# Side-chain changes in a minibinder against CheW

The target is CheW from Caldicellulosiruptor, a coupling protein of bacterial chemotaxis. The site is formed mainly by strands and neighboring loops.

Target sequence: MEQYLIFRLADEHYGLNVNNIENIEKLMPITRVPHTKEYVKGVINLRGEIVPVIDLREKIGVEKEDFGEETRILIVNWKSEFKVGLIIDEVLDVVYLSKEDFDQATRDRNEFKFSIAKYNGLLINIINLEDVLFEKTEEV

Starting binder, 73 residues: MSKEEREKYLKKLKGEIKDYVDFILDIMGIKAEDVTEKDFEYLLELIAFKFGLTEEDEIEVAREAIEEVLASR

Folding the sequences together gives this model.
């Protein structure tokens, strides 16, 4: 049984293991960096630390909502060493999920495969952090 | 700090900077061939700020680290 942050991207629900999450921030000024992928919004200055920011909606390929009061930047740690900000539409809950909550089926969206958990009648797309942070090398 | 201790420090620093540069380039999807001279200097400024680099030998190590990562791609 592990803790997951449940959050919304457009009309879909996603979960990320809390062990990957350092903090949740409100939107703040993002400095654009040239020659990046469209889903890379730039960098933020997080209390003196420069952190790259990715629009998770654009990365996964879900419909973009306009930024609003519920928009958040999830600050995640890659390998407990490098921070990345992930723009999401709304934080919903923090829940415990056990193996019984997981479906054997997965869900495909573009190049991404998500494990599926069921919670309170909702289907939750469970994110593997590495899969959404980096472009996968093509293997035929 | 002895000369030997300084060299060991700089070698370790270079490795850490290379890891960070690899991470940044991967996260942001920046291709090595797209990095202009201005982009390089900007990245160097970000690295210097992140690692608190103030000494000339540290800045040169950071420059070498960026160059080596770009060359490997």
């Amino acid at each position: 049984m592990e803790q997951y942050l449940i959050f919304r991207l457009a009309d879909e629900h996603y979960g990320l293991n809390v062990n990957n999450i350092e903090n949740i921030e409100k939107l703040m000024p993002i400095t654009r960096v040239p020659h990046t992928k469209e889903y890379v919004k730039g960098v933020i200055n997080l209390r003196g630390e420069i952190v790259p920011v990715i629009d998770l909606r654009e990365k996964i390929g879900v419909e973009k909502e306009d930024f609003g009061e519920e928009t958040r930047i999830l600050i995640v740690n890659w390998k407990s060493e490098f921070k990345v900000g992930l723009i999401i539409d709304e934080v919903l809950d923090v829940v415990y999920l056990s193996k019984e909550d997981f479906d054997q089926a997965t869900r495909d969206r573009n190049e991404f495969k998500f494990s599926i958990a069921k919670y309170n009648g909702l289907l939750i797309n469970i994110i593997n952090l590495e899969d959404v942070l980096f472009e996968k090398t093509e293997e035929v | 700090m002895s000369k030997e201790e300084r060299e060991k420090y700089l070698k370790k620093l270079k490795g850490e900077i290379k890891d960070y540069v690899d991470f940044i380039l991967d996260i942001m999807g920046i291709k090595a061939e797209d990095v202009t001279e201005k982009d390089f200097e900007y990245l160097l400024e970000l690295i210097a700020f992140k690692f608190g680099l103030t000494e000339e030998d540290e800045i040169e190590v950071a420059r070498e680290a960026i160059e080596e990562v770009l060359a490997s791609r």

None of these binders has been made or assayed, so every structure and binding effect is a prediction. Each candidate alters the binder and is compared with the parent sequence, the best design up to that point.

## p.Met28Phe and p.Ile30Val

In the binder's first helix, Met28 rests against target Val33, Thr36, Val40 and Pro52, with a backbone hydrogen bond to Lys37. Binder Ile30, in the following loop, meets target Thr36. What happens with phenylalanine and valine?

Prediction: The effect is about neutral, and the parent sequence stays. Phe28 keeps the hydrogen bond and most packing but loses target Pro52. Val30 only grazes target His35, which binder Asp34 no longer contacts. Another large nonpolar residue seems tolerable at 28.

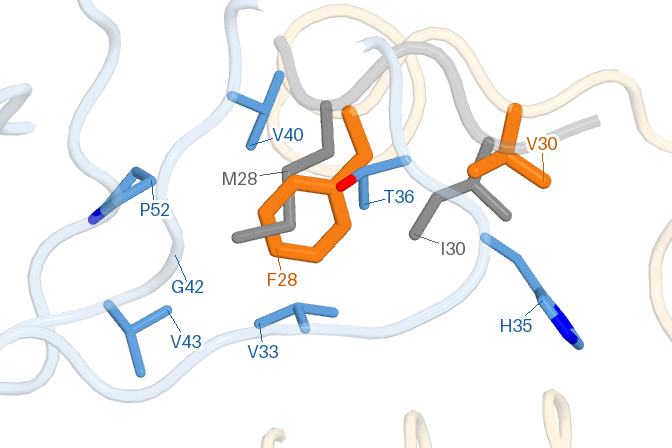
The changes p.Met28Phe and p.Ile30Val, old side chains gray and new ones orange, with target Val33, His35, Thr36, Val40 and Pro52 in blue. Throughout, dashed lines are the polar contacts of just the one model drawn; the text goes by what most predictions agree on, which may be fewer bonds.

## p.Tyr20Gly and p.Phe23Glu

On the first helix, Tyr20 touches target Phe82, while Phe23 sits among target Trp78, Phe82, Val84 and Phe134. How do glycine and glutamate compare?

Prediction: This candidate has a negative predicted effect and cannot be placed reliably on CheW. Charge probably suits the nonpolar cluster poorly, and glycine may weaken the helix, but their shares cannot be separated.

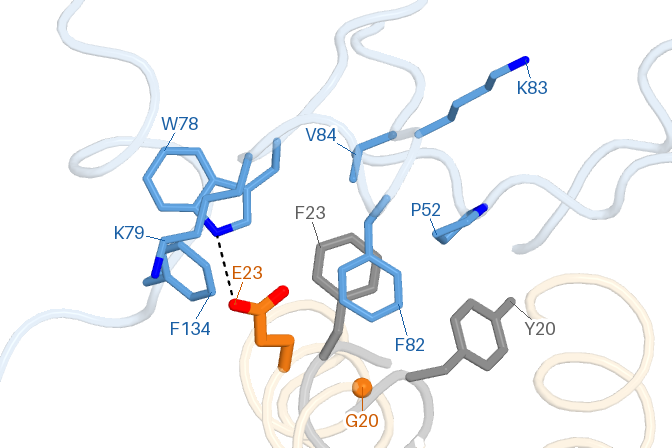
Binder p.Tyr20Gly and p.Phe23Glu beside target Trp78, Phe82, Val84 and Phe134.

## p.Ile24Trp and p.Ile27Val

Further along, binder Ile24 contacts target Pro52, and binder Ile27 reaches target Pro52, Ile54, Val84, Leu133 and Phe134. What follows from enlarging one and shortening the other?

Prediction: The effect is positive, and both changes enter the parent sequence. Trp24 spans target Val43 and Pro52, while Val27 gives up target Ile54 and Leu133. The broad indole may cover more nonpolar surface, though neither change is isolated.

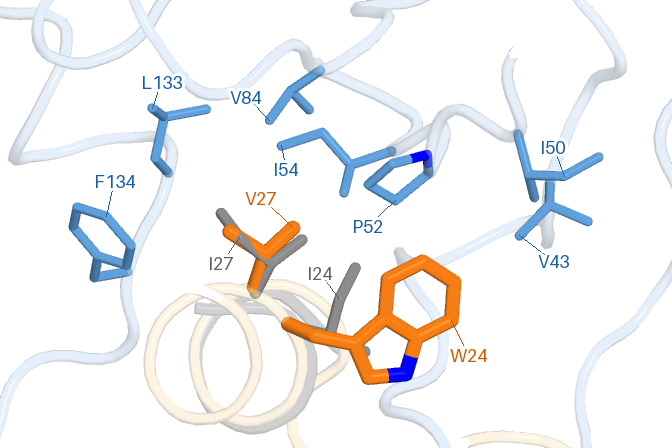
Target Val43, Pro52, Val84 and Phe134 around p.Ile24Trp and p.Ile27Val.

## p.Asp19Gln and p.Phe23Gln

Binder Asp19 brushes target Phe82, and binder Phe23, a turn away, occupies the target's aromatic cluster. What does glutamine at both positions do?

Prediction: A negative effect is expected. Gln19 hydrogen-bonds to target Glu81, and binder Trp24 and Val27 gain target Phe82, but Gln23 loses target Trp78 and Val84. The added contacts apparently fail to replace the ring's packing.

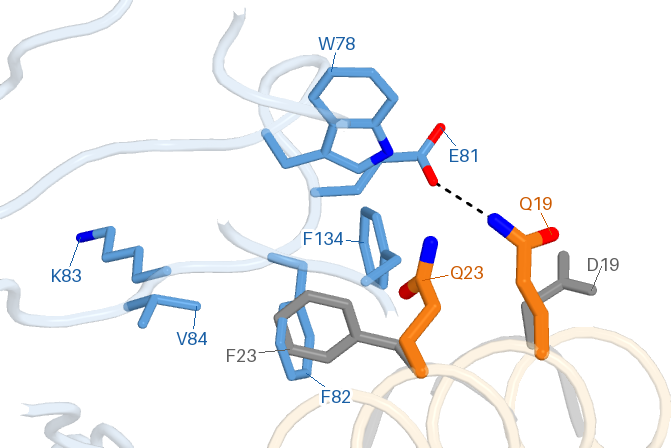
Binder p.Asp19Gln and p.Phe23Gln with target Trp78, Glu81, Phe82 and Phe134.

## p.Met28Ala and p.Asp39Tyr

Binder Met28 lies against target Val33, Thr36, Val40 and Pro52; Asp39, on the second helix, currently has no stable partner. How does a candidate with alanine and tyrosine fare?

Prediction: The effect is negative, with no dependable binding geometry. Alanine is probably too short to supply methionine's packing, although the bulky tyrosine could also contribute.

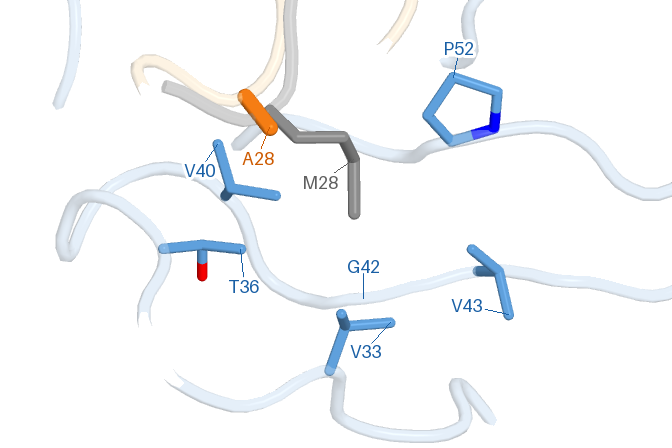
The change p.Met28Ala near target Val33, Thr36, Val40 and Pro52.

## p.Tyr20His and p.Val27Ile

Binder Tyr20 leans on target Phe82, and binder Val27 on target Pro52, Val84 and Phe134. What comes of a smaller ring and a restored isoleucine?

Prediction: Little difference results, so the parent sequence is retained. His20 keeps target Phe82, and Ile27 regains target Ile54 and Leu133. Target Ile50 now meets binder Trp24 and Phe49 instead of Leu46. Either branched residue seems acceptable at 27, suggesting that Trp24 drives the earlier gain.

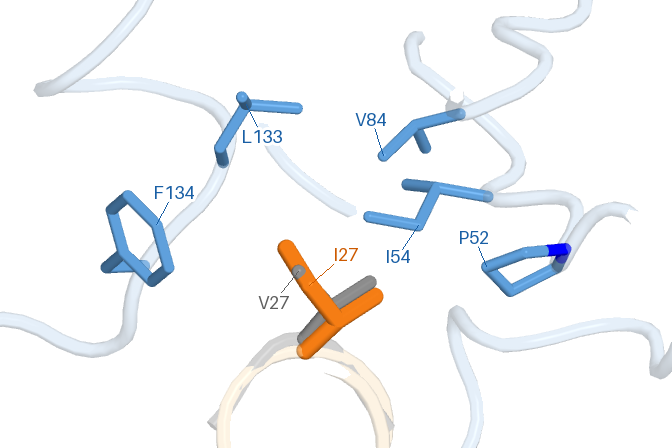
Target Pro52, Ile54, Val84, Leu133 and Phe134 around p.Val27Ile.

## p.Phe23Tyr and p.Asp39Gly

Binder Phe23 nestles among target Trp78, Phe82, Val84 and Phe134, whereas binder Asp39 makes no lasting contact. What if the ring gains a hydroxyl and the aspartate becomes glycine?

Prediction: The effect is strongly negative, and the binder's placement becomes uncertain. Burying a hydroxyl may be costly, glycine may loosen the second helix, or both.

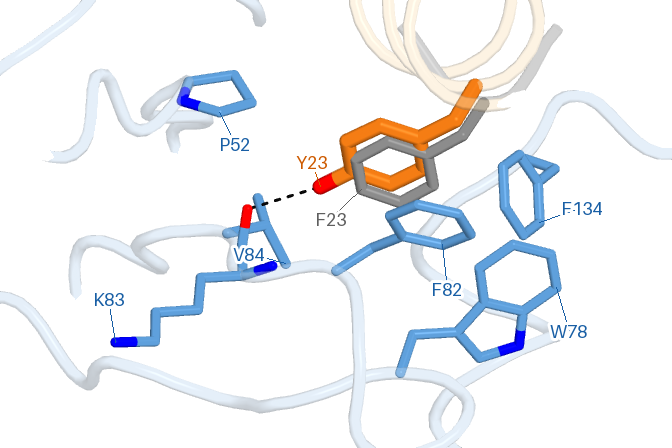
Binder p.Phe23Tyr with target Trp78, Phe82, Val84 and Phe134.

## p.Phe23Lys and p.Trp24Ile

Binder Phe23 contacts the target's aromatic cluster, and adjacent Trp24 covers target Val43 and Pro52. How do lysine and isoleucine perform here?

Prediction: A large negative effect appears, without a convincing complex. Lysine brings charge to a nonpolar patch while isoleucine offers less surface than tryptophan, and both plausibly matter.

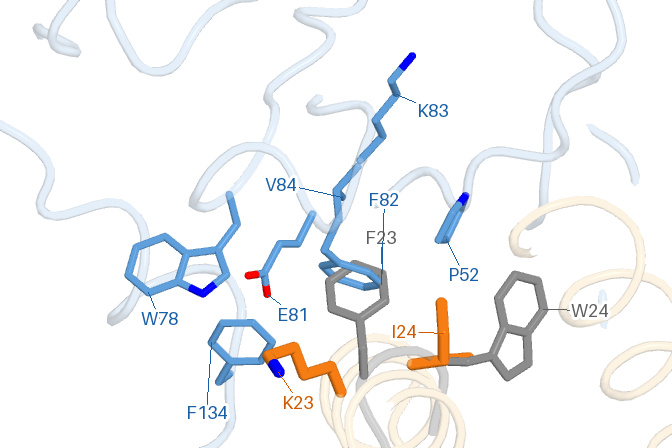
The changes p.Phe23Lys and p.Trp24Ile beside target Pro52, Trp78, Phe82 and Phe134.

## p.Met28Glu and p.Asp34His

Binder Met28 fits against target Val33, Thr36, Val40 and Pro52, and Asp34 in the binder's loop touches target His35. What do glutamate and histidine bring?

Prediction: Their effect is strongly negative, leaving no trustworthy arrangement to inspect. Glutamate would likely pay to shed water among these largely nonpolar residues; the histidine's role is unresolved.

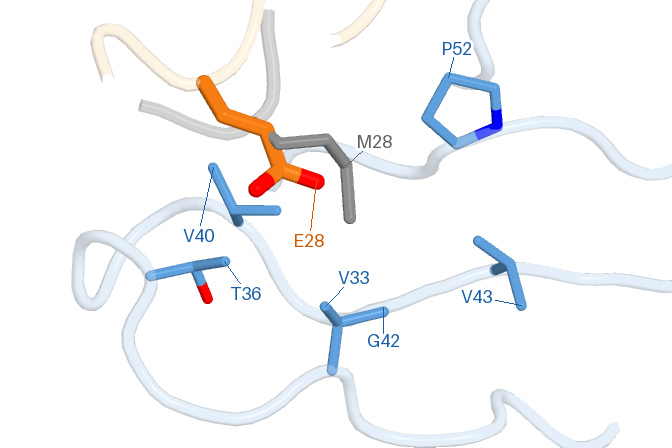
Target Val33, Thr36, Val40 and Pro52 around p.Met28Glu.

## p.Val27Ala and p.Asp34Gly

Binder Val27 meets target Pro52, Val84 and Phe134, while binder Asp34 adjoins target His35. What happens when both are trimmed?

Prediction: The candidate shows a large negative effect and no settled position on CheW. Alanine may leave a gap in the nonpolar packing, and glycine may make the loop too flexible.

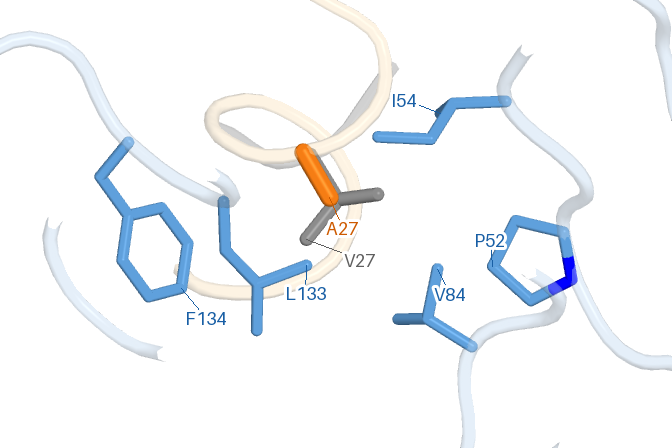
Binder p.Val27Ala near target Pro52, Val84 and Phe134.

## p.Tyr20Met

Binder Tyr20 lies against target Phe82. What is the effect of exchanging its ring for a flexible methionine?

Prediction: It is essentially neutral, and the parent sequence keeps tyrosine. Met20 still touches target Phe82, binder Val27 gains target Ile54, and binder Phe49 replaces Leu46 against target Ile50. Position 20 apparently needs no aromatic ring.

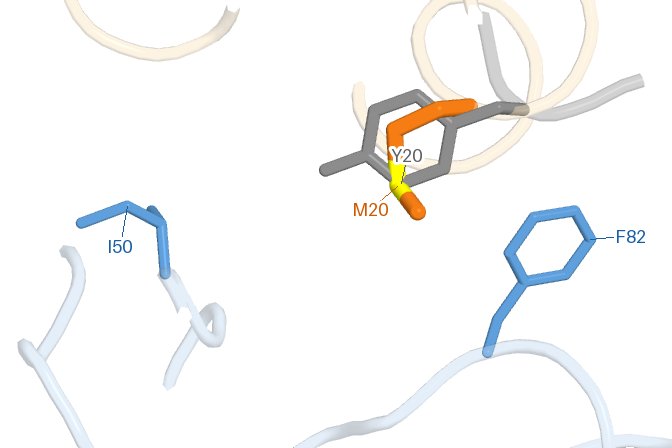
The change p.Tyr20Met with target Ile50 and Phe82.

## p.Met28Gln

Binder Met28 contacts target Val33, Thr36, Val40 and Pro52. How does a polar side chain of similar length compare?

Prediction: The effect is negative. Gln28 retains the backbone bond to target Lys37 but loses target Val33, although binder Trp24 and Val27 pick up target Ile50 and Leu133, respectively. This lone change suggests that nonpolar character matters at 28, consistent with the tolerance for phenylalanine.

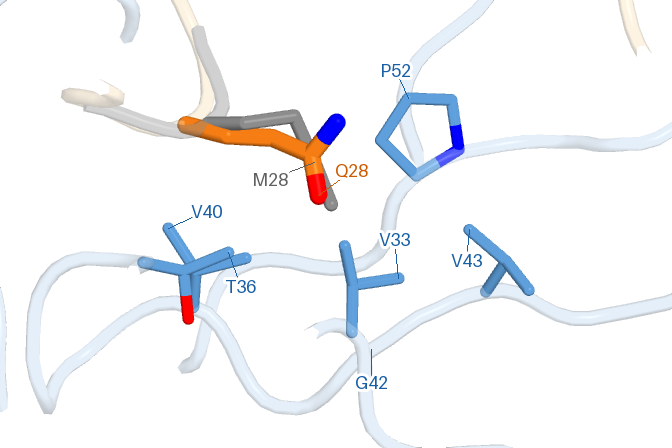
Binder p.Met28Gln beside target Val33, Thr36, Val40 and Pro52.

## p.Tyr42Phe

Tyr42, on the binder's second helix, makes only glancing contact with target Val43. What does removing its hydroxyl do?

Prediction: A positive effect results, and Phe42 joins the parent sequence. It has no consistent target partner in this model, so the contacts do not explain the gain.

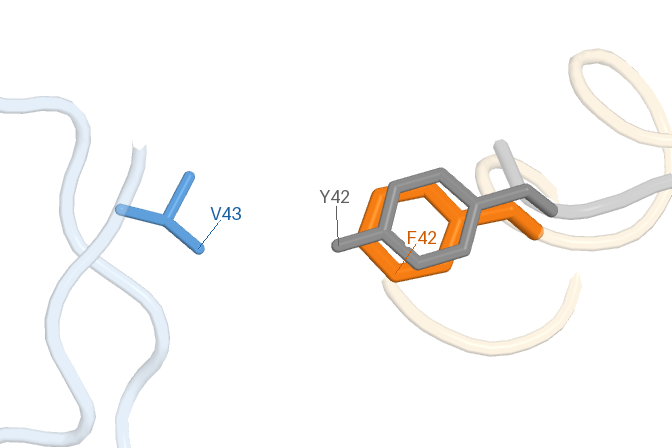
The change p.Tyr42Phe with target Val43.

## p.Phe23Glu and p.Met28Phe

Binder Phe23 sits in the target's aromatic cluster, and binder Met28 in the patch around target Val40. How does this candidate fare with glutamate and phenylalanine?

Prediction: The effect is strongly negative, and no reliable complex emerges. Because Phe28 is tolerated in an earlier pairing, charge at 23 is the likelier cause, though Phe28 might also crowd the binder's Trp24.

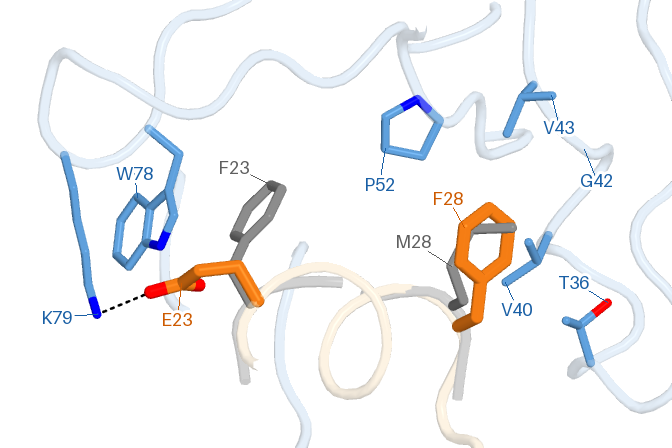
Binder p.Phe23Glu and p.Met28Phe with target Thr36, Val40, Pro52 and Trp78.

## p.Asp39Asn and p.Leu46Phe

On the second helix, Asp39 now skims target His35, and Leu46 rests on target Ile50. What follows from removing the charge and adding a ring?

Prediction: Together they have a large negative effect, with the binding geometry unresolved. A rigid ring may not fit at 46, or the carboxylate at 39 may matter more than its faint contact suggests.

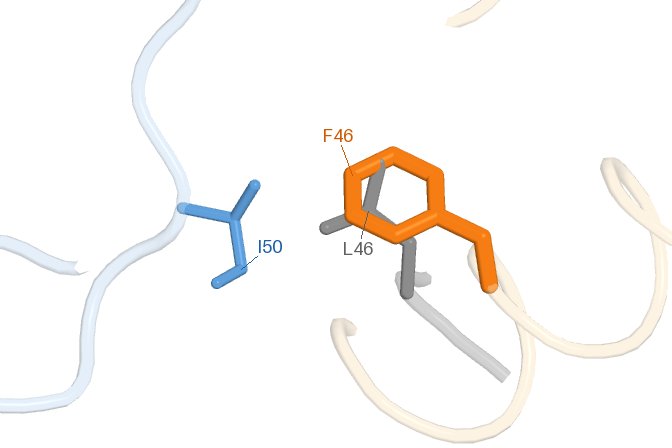
The change p.Leu46Phe beside target Ile50.

## p.Tyr20Met and p.Lys50His

Binder Tyr20 touches target Phe82, while Lys50 on the second helix forms a salt bridge with target Glu49. What happens with methionine and histidine?

Prediction: The effect is strongly positive, and both changes pass into the parent sequence. Met20 keeps target Phe82. His50 lies against target Glu49 and Ile50 and hydrogen-bonds to the latter's backbone. Elsewhere, binder Trp24 trades target Val43 for Ile50, binder Val27 trades target Pro52 for Ile54, and binder Asp39 hydrogen-bonds to target His35.

Since p.Tyr20Met alone is neutral in an earlier parent sequence, His50 probably supplies the gain. A compact ring that both packs and bonds to a strand may be worth more than a flexible salt bridge competing with water.

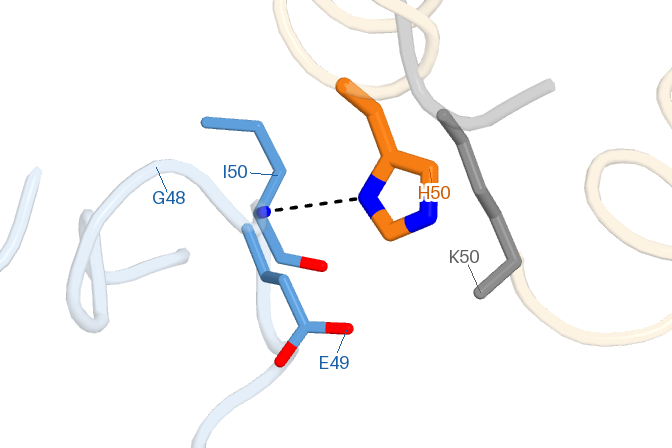
Binder p.Lys50His with target Gly48, Glu49 and Ile50.

## p.Phe49Tyr

Binder Phe49, also on the second helix, covers target Asn45, Gly48 and Ile50. What does an added hydroxyl do here?

Prediction: There is no appreciable effect, and the parent sequence stands. Tyr49 preserves the packing and adds a hydrogen bond to target Asn45, which perhaps only repays the bonds lost to water.

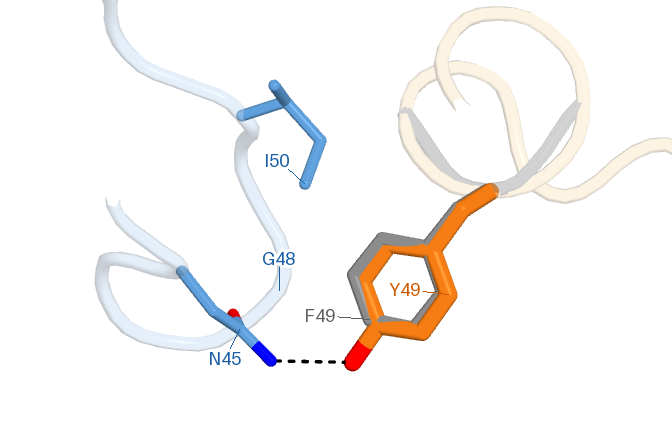
Target Asn45, Gly48 and Ile50 around p.Phe49Tyr.

## p.Val27Ala and p.His50Leu

Binder Val27 contacts target Ile54, Val84 and Phe134; binder His50 meets target Glu49 and bonds to the backbone of target Ile50. How do alanine and leucine compare?

Prediction: The effect is strongly negative, and the candidate cannot be positioned with confidence. Leucine's side chain cannot hydrogen-bond, and alanine offers less packing, so either loss could be responsible.

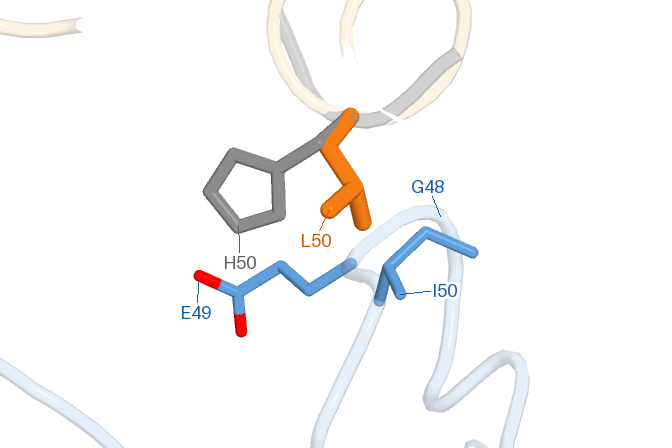
The change p.His50Leu, laid onto the parent sequence's pose, with target Gly48, Glu49 and Ile50.

## What the predictions favor

The best design carries p.Tyr20Met, p.Ile24Trp, p.Ile27Val, p.Tyr42Phe and p.Lys50His. Its predicted binding is far better than that of the starting binder, and its interface is modelled with confidence.

Final sequence: MSKEEREKYLKKLKGEIKDMVDFWLDVMGIKAEDVTEKDFEFLLELIAFHFGLTEEDEIEVAREAIEEVLASR

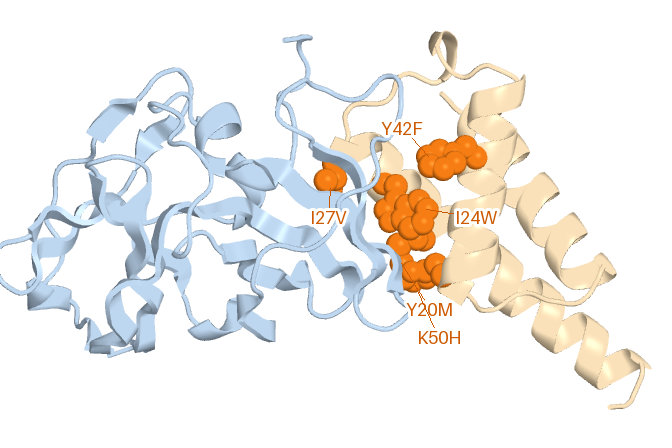
The final complex, with the target pale blue, the binder pale orange and side chains that differ from the start as orange spheres.

The predictions favor a nonpolar face on the binder's first helix. That means phenylalanine at 23 against target Trp78, Phe82, Val84 and Phe134, tryptophan at 24 over target Pro52, valine or isoleucine at 27, and a large nonpolar residue such as methionine at 28. Position 20 is more permissive, accepting tyrosine, histidine or methionine.

On the second helix, they favor histidine at 50, bonded to the backbone of target Ile50, with phenylalanine or tyrosine at 49 and leucine retained at 46. Phenylalanine is preferred to tyrosine at 42, and in the final model it contacts target Val33 and Pro34. Binder Asp34 and Asp39 both engage target His35 there and are prudent to keep, although neither is varied alone.

The predictions disfavor polar or charged residues at 23 and 28, and alanine at 27 or 28. Only glutamine at 28 is examined alone, so the other warnings rest on paired changes. An extra hydrogen bond does not by itself ensure better predicted binding, especially when nonpolar packing is lost.